User: What is the target?

Model: It is a phage tail protein from Bacillaceae, possibly a single domain of it.

User: Here is the target sequence: MSKLRETILNIKDIKIEKVFVPEWNVEVEVRGLSGAARNRILSKAIDNKGNINFDAMYPDLIVASLFDPELNEPIFKPEVRDAINAKSGKALERISRVAMKLSGLDDGQIDEKVKN
And the starting nanobody: QVQLVESGGGLVQPGGRLRLSCAASGFTGTIVAFQWYRQSPGTERELVAAIFSKDGATDYGDSVKGRFTISRDNAKTTVYLEMNSLKPEDTATYYCSAFHSMQIYWGRGTQVTVSS

The two are predicted to dock like this:
């Protein structure tokens, strides 16, 4: 049995970042999405004019990417996406940009915008 | 002036093959992902394939998995879709898209018709 095959198949290659959300006074774990999940969320966010609607995209990102760091389980189920949309837009955008970064969907500017 | 130009469409018999090309020009910085979409009259736009720049990962719609292959050239300015074992159901206008700087850009589309 190939030792290398077993090692690769068992490796978790999903990136993870812990994020404190001041608006909610909690720490969450943001996990990068799989390739299929990236595609589905991005393609679903495209509106009828061919543009990306980020207000539609962010709840899907959050449901898919947010985990409880102590319980190691998803914080939200898909059924609550409308309730998520009612939360702080600043918090939703901050979390979603981290999820996009970890999923390879950003152009690298999120972390490099260390500015005033 | 960003531009995506598709080519390679045409009329082909069932079981045939085609290779679509999408040439990207005018982009500055990293194009995060290239995608192929297709749309037939009276249907919604369907994701066909995607390739992501940061990890080179690919993904496919269920209806084309195993028959279509997305790839990029060495200069990373042209994206291809190799279509094998074509079926009448693959008849559609095929669009190339690029996700760049938090926006999605579209080509004009190229027609693929699979008919005896």
């Amino acid at each position: 049995m190939s030792k290398l095959r077993e090692t690769i198949l068992n490796i978790k290659d999903i990136k993870i970042e812990k994020v404190f959300v001041p608006e909610w006074n909690v720490e969450v774990e943001v996990r990068g999405l799989s390739g299929a999940a990236r595609n589905r969320i991005l393609s679903k966010a495209i509106d009828n004019k061919g543009n990306i609607n980020f207000d539609a995209m962010y709840p899907d990102l959050i449901v898919a990417s947010l985990f409880d760091p102590e319980l190691n389980e998803p914080i939200f189920k898909p059924e609550v996406r409308d309730a998520i949309n009612a939360k702080s837009g600043k918090a939703l955008e901050r979390i979603s940009r981290v999820a996009m970064k970890l999923s390879g969907l950003d152009d690298g500017q999120i972390d490099e915008k260390v500015k005033n | 002036q960003v531009q995506l130009v598709e080519s390679g469409g045409g009329l082909v018999q069932p079981g045939g093959r085609l290779r679509l090309s999408c040439a990207a020009s005018g982009f500055t910085g990293t194009i995060v992902a290239f995608q192929w979409y297709r749309q037939s009259p009276g249907t919604e736009r369907e994701l066909v394939a995607a390739i992501f720049s940061k990890d080179g990962a690919t993904d496919y719609g269920d209806s084309v998995k195993g028959r279509f292959t997305i790839s990029r050239d060495n200069a990373k300015t042209t994206v291809y879709l190799e279509m094998n074992s074509l079926k009448p159901e693959d008849t559609a206008t095929y669009y190339c898209s690029a996700f760049h700087s938090m926006q999605i850009y579209w080509g004009r589309g190229t027609q693929v018709t699979v008919s005896s």
Where do they meet?

Model: With both chains numbered sequentially, the site spans the target's helix around Arg38 and Asn39, the loop holding Ile46 and Ile52, and the stretch from Met100 to Asp107. All structures and outcomes here are computed, so real binding may differ.

User: What do F52Y and A57W do to the nanobody?

Model: Together they are predicted to boost binding, and this design becomes the incumbent. In CDR2, Tyr52 keeps phenylalanine's packing against the target's Arg38, Asn39 and Leu105 and adds a hydrogen bond to Asn39. Ala57 only grazed target Arg38, whereas the broad Trp57 ring covers Gly35, Ala36 and Asn39. Either change could be responsible.

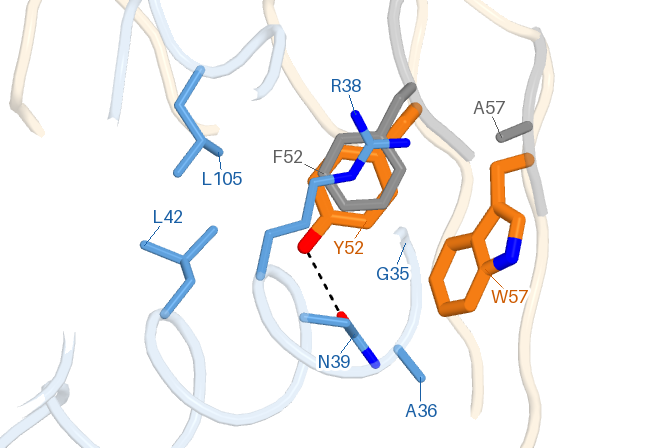
F52Y and A57W near Gly35, Ala36, Arg38 and Asn39, with old side chains gray, new ones orange and target residues blue. Each close-up shows one of several predicted models, with close polar atoms joined by dashes; the text follows the consensus of the predictions, so the two can differ.

User: What about S101G with I104H?

Model: That variant is a far poorer predicted binder, with no reliable placement on the target. In CDR3, Ser101 hydrogen-bonded to target Asp107, and Ile104 lay against Ile46, Asn51 and Ile52. Glycine lacks the hydroxyl, and polar histidine may suit those isoleucines badly.

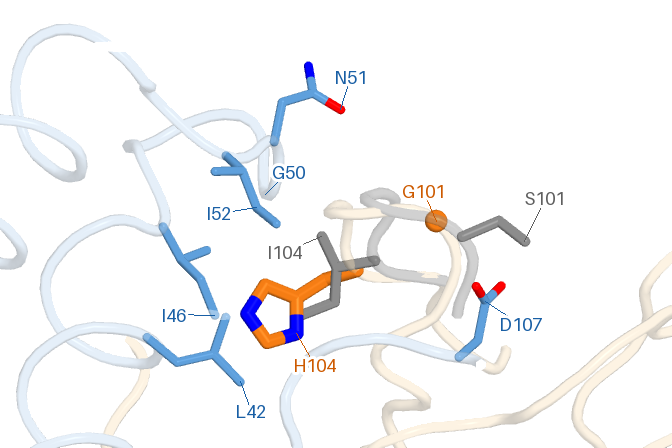
S101G and I104H, overlaid on the earlier pose, near target Ile46, Ile52 and Asp107.

User: And M102K?

Model: This change alone is predicted to diminish binding sharply, leaving the pose uncertain. The binder's Met102 rested against target Phe54, Arg97 and Met100. Lysine probably brings an unwelcome charge to a largely hydrophobic patch beside an arginine.

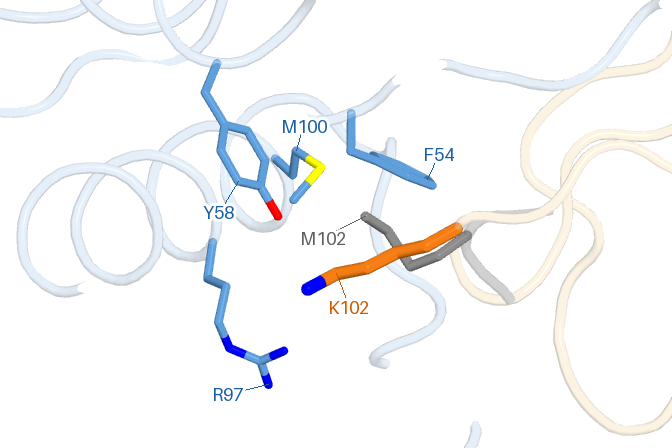
M102K with target Phe54, Tyr58, Arg97 and Met100.

User: How do D55Y and W57D fare?

Model: They make a poorer predicted binder. The salt bridge to target Arg38 passes from Asp55 to Asp57, while Tyr55 meets target Lys15 and Gly104. Binder Lys54 gains a salt bridge to Asp106, but the tryptophan's packing disappears and Tyr52 loses target Asn39. The new contacts apparently do not compensate.

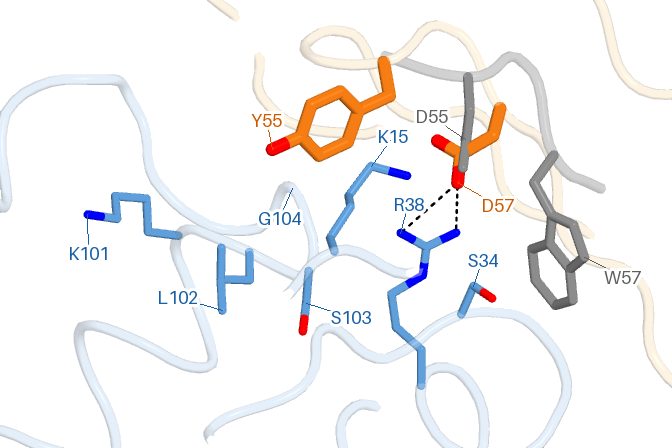
D55Y and W57D near target Lys15, Arg38 and Gly104.

User: What happens with F99Y and I104V?

Model: Predicted binding is essentially unchanged, so the incumbent stays. Tyr99 retains the ring's contacts with target Leu42, Ile52 and Leu105, loses Met100 and hydrogen-bonds to the Leu105 backbone. Val104 still reaches target Ile46 and Ile52, though not Asn51. Both changes preserve the hydrophobic packing, which may explain the tolerance.

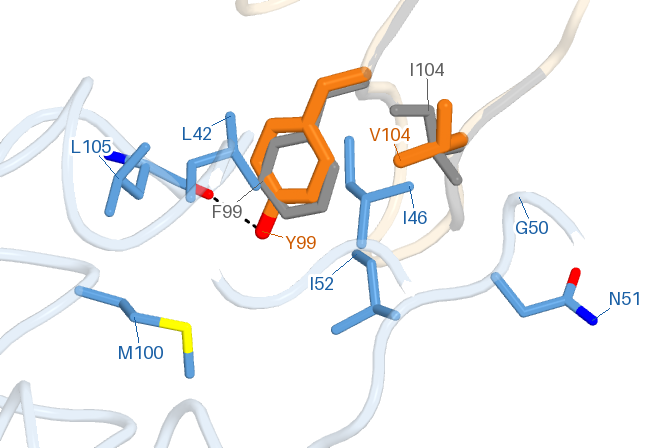
F99Y and I104V among target Leu42, Ile46, Ile52 and Leu105.

User: And V32I with D59N?

Model: The pair is predicted to diminish binding. In CDR1, Ile32 adds target Asp106 to valine's contacts with Leu105 and Asp107. Asn59 hydrogen-bonds to target Asn39, which Asp59 only brushed. However, binder Gln35 loses its own bond to Asn39, and Phe99 loses target Met100. The contacts give no clear cause.

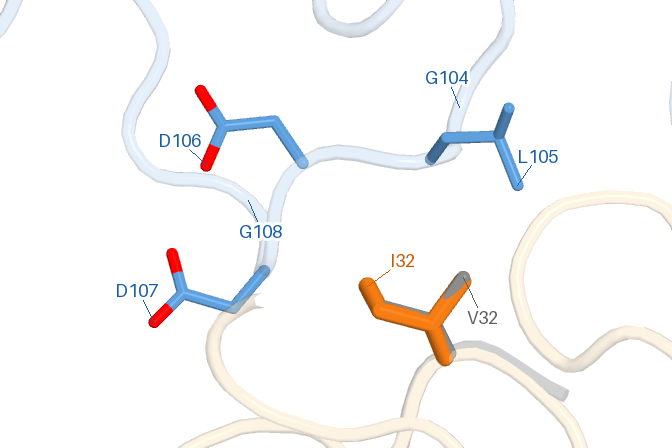
V32I beside target Leu105, Asp106 and Asp107.

User: What does the step with D55H and F99I give?

Model: It gives a much poorer predicted binder, without a dependable pose. Histidine removes the negative charge that paired with target Arg38, and isoleucine replaces the flat ring lying among target Leu42, Ile52, Met100 and Leu105. Either loss could matter.

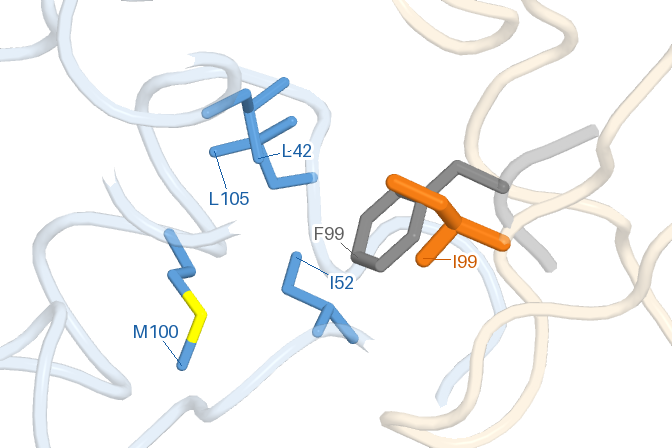
F99I with target Leu42, Ile52, Met100 and Leu105.

User: Suppose V32I comes with W57G?

Model: That is predicted to diminish binding greatly. Ile32 again adds target Asp106, but Gly57 gives up the cover over Gly35, Ala36 and Asn39 and scarcely reaches Arg38. The drop exceeds that of the other V32I pairing, which points toward the missing tryptophan.

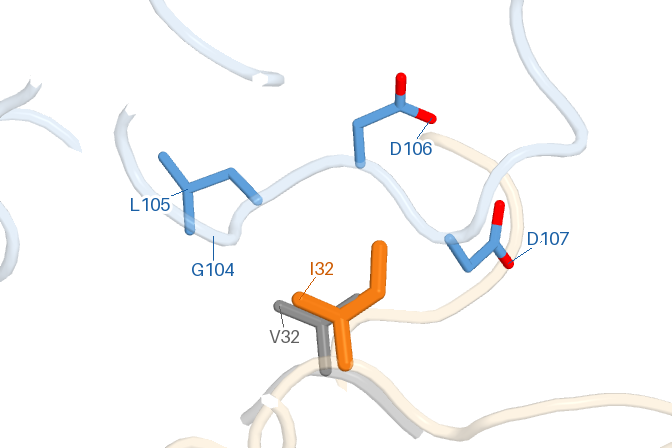
V32I near target Gly104, Leu105, Asp106 and Asp107.

User: How about A50T and W57L?

Model: The result is a far poorer predicted binder whose position is unresolved. Leucine is hydrophobic but may be too small to replace tryptophan across target Gly35, Ala36 and Asn39. Threonine also adds bulk where binder Ala50 just reached Asn39.

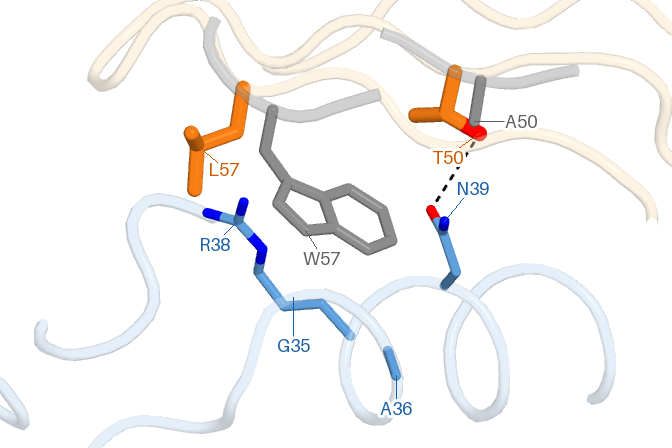
A50T and W57L by target Gly35, Ala36, Arg38 and Asn39.

User: What does D59R do?

Model: It is predicted to diminish binding severely, and no convincing pose emerges. The binder's Asp59 hardly met target Asn39, so lost contacts explain little. A long, positive side chain may be repelled by the arginines on that target helix.

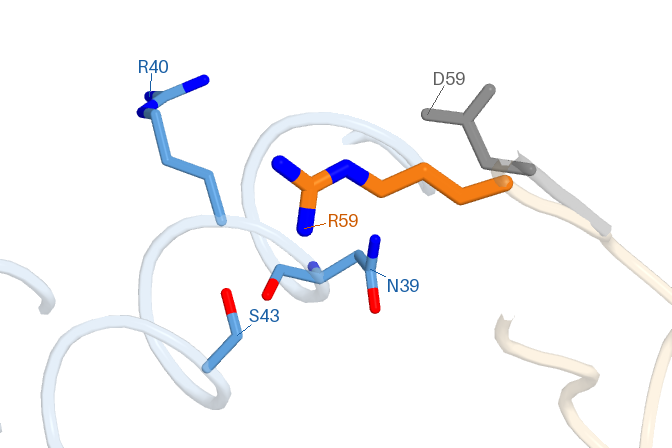
D59R, overlaid on the earlier pose, near target Asn39, Arg40 and Ser43.

User: And Y52L with I104W?

Model: This is a much poorer predicted binder, with no trustworthy pose. Leucine lacks the ring and hydroxyl that Tyr52 offered target Arg38, Asn39 and Leu105. Tryptophan may also crowd target Ile46 and Ile52, where both isoleucine and valine fit.

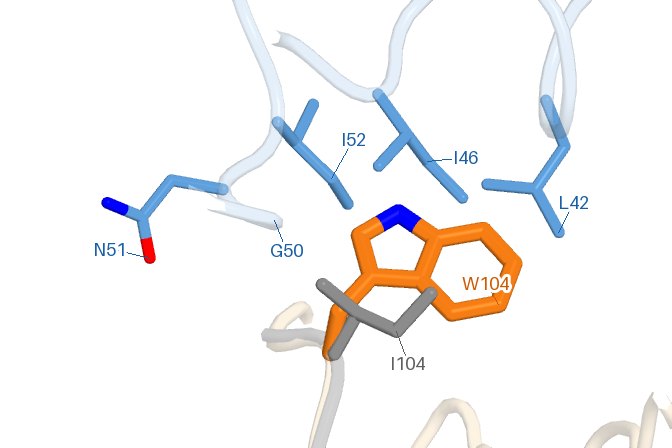
I104W, overlaid on the earlier pose, near target Ile46, Asn51 and Ile52.

User: What follows from D59N and F99D?

Model: They are predicted to diminish binding heavily, with no settled pose. Asn59, beside target Asn39, allowed a pose earlier, so suspicion falls on Asp99. It replaces a ring with a charge among the target's hydrophobic Leu42, Ile52, Met100 and Leu105.

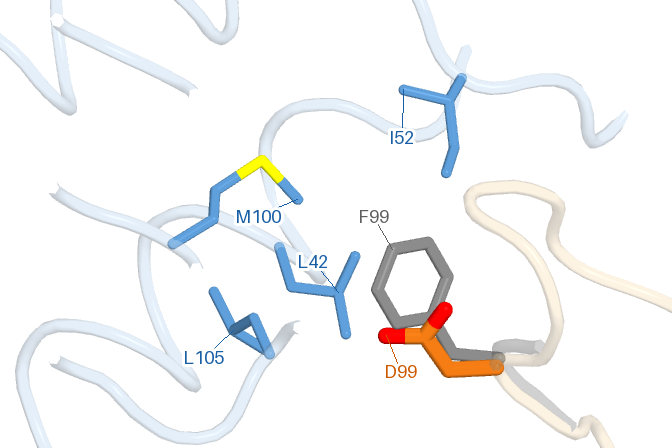
F99D, overlaid on the earlier pose, with target Leu42, Ile52, Met100 and Leu105.

User: What about D59F?

Model: It is predicted to boost binding and joins the incumbent. Phe59 lies against target Asn39, which aspartate only skimmed, suggesting that an uncharged ring suits this surface. The gain comes despite binder Gln35 losing its bond to Asn39, Ser101 its backbone bond to Asp107, and Trp106 its contact with Ile46.

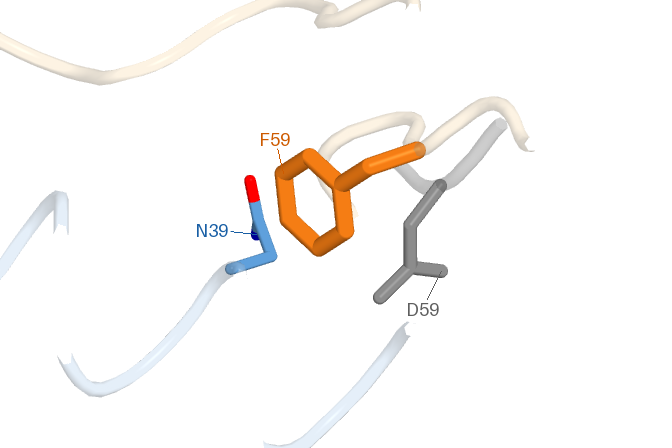
D59F beside target Asn39.

User: How do Y52N and F99L compare?

Model: They yield a far poorer predicted binder that cannot be placed reliably. Two binder rings go at once, Tyr52 from target Arg38, Asn39 and Leu105, and Phe99 from Leu42, Ile52 and Leu105. The smaller replacements probably leave gaps.

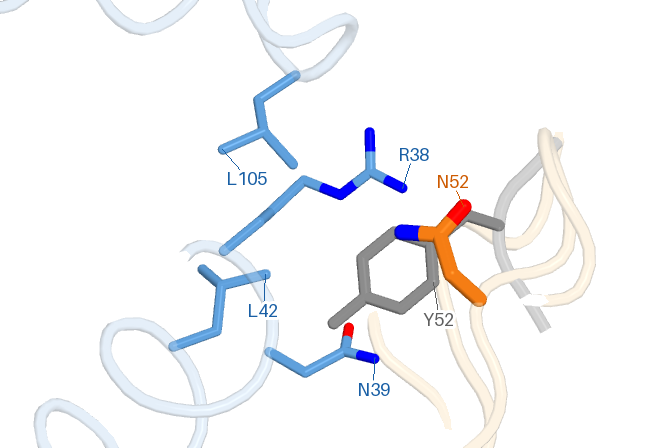
Y52N near target Arg38, Asn39, Leu42 and Leu105.

User: And F59V with S101L?

Model: These are predicted to diminish binding strongly, leaving the pose in doubt. Valine offers target Asn39 less surface than phenylalanine, and leucine cannot make serine's side-chain hydrogen bond to target Asp107. Their effects cannot be separated.

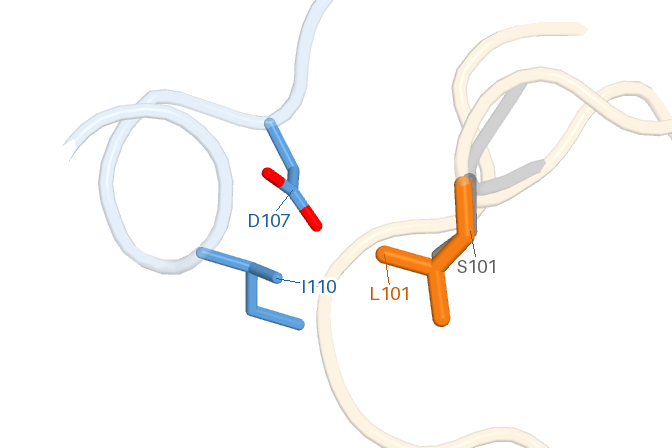
S101L near target Asp107 and Ile110.

User: What do T30R and V32A do?

Model: They make a better predicted binder, which becomes the incumbent. Thr30 barely reached target Asp107. Arg30 forms a salt bridge with Asp106, hydrogen-bonds to the backbone of both aspartates and lies against Asp107. Ala32 keeps target Leu105 but gives up valine's contacts with the aspartates. Arginine plausibly complements this acidic loop and alanine may make room, though neither is tested alone.

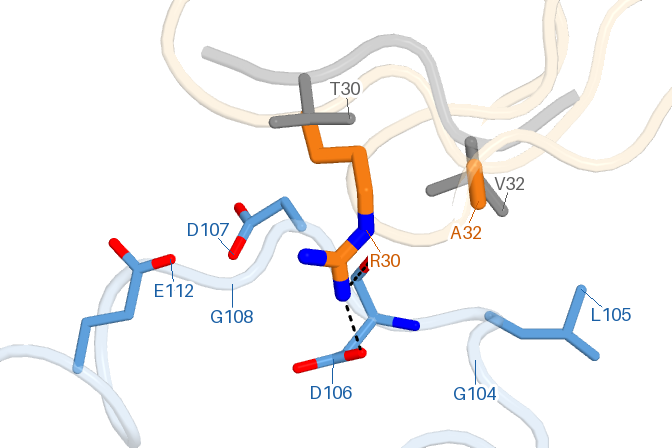
T30R and V32A near target Leu105, Asp106 and Asp107.

User: Which design is best overall?

Model: The one carrying T30R, V32A, F52Y, A57W and D59F is a far better predicted binder than the start, with a confidently modelled interface.
Its sequence is: QVQLVESGGGLVQPGGRLRLSCAASGFTGRIAAFQWYRQSPGTERELVAAIYSKDGWTFYGDSVKGRFTISRDNAKTTVYLEMNSLKPEDTATYYCSAFHSMQIYWGRGTQVTVSS

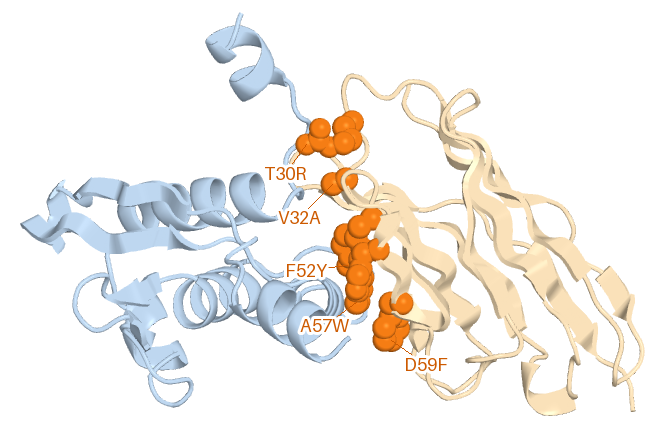
The final complex, with the target pale blue, the binder pale orange and side chains that differ from the start as orange spheres.

User: What does this target want from a binder?

Model: The predictions favor aromatic rings at binder positions 52, 57 and 59 along the target helix around Asn39, with Asp55 paired to target Arg38. In CDR3, they favor phenylalanine or tyrosine at 99, methionine at 102 and isoleucine or valine at 104 against the target's hydrophobic residues. Facing the acidic Asp106 and Asp107, they favor binder Arg30, a small residue at 32 and the hydroxyl of Ser101.

The clearest things to avoid are lysine at binder position 102 and arginine at 59, each predicted to diminish binding greatly by itself. Replacing the rings at 52, 57 or 99 with smaller side chains, enlarging 32, or putting histidine or tryptophan at 104 also looks unfavorable, although that evidence comes from paired changes.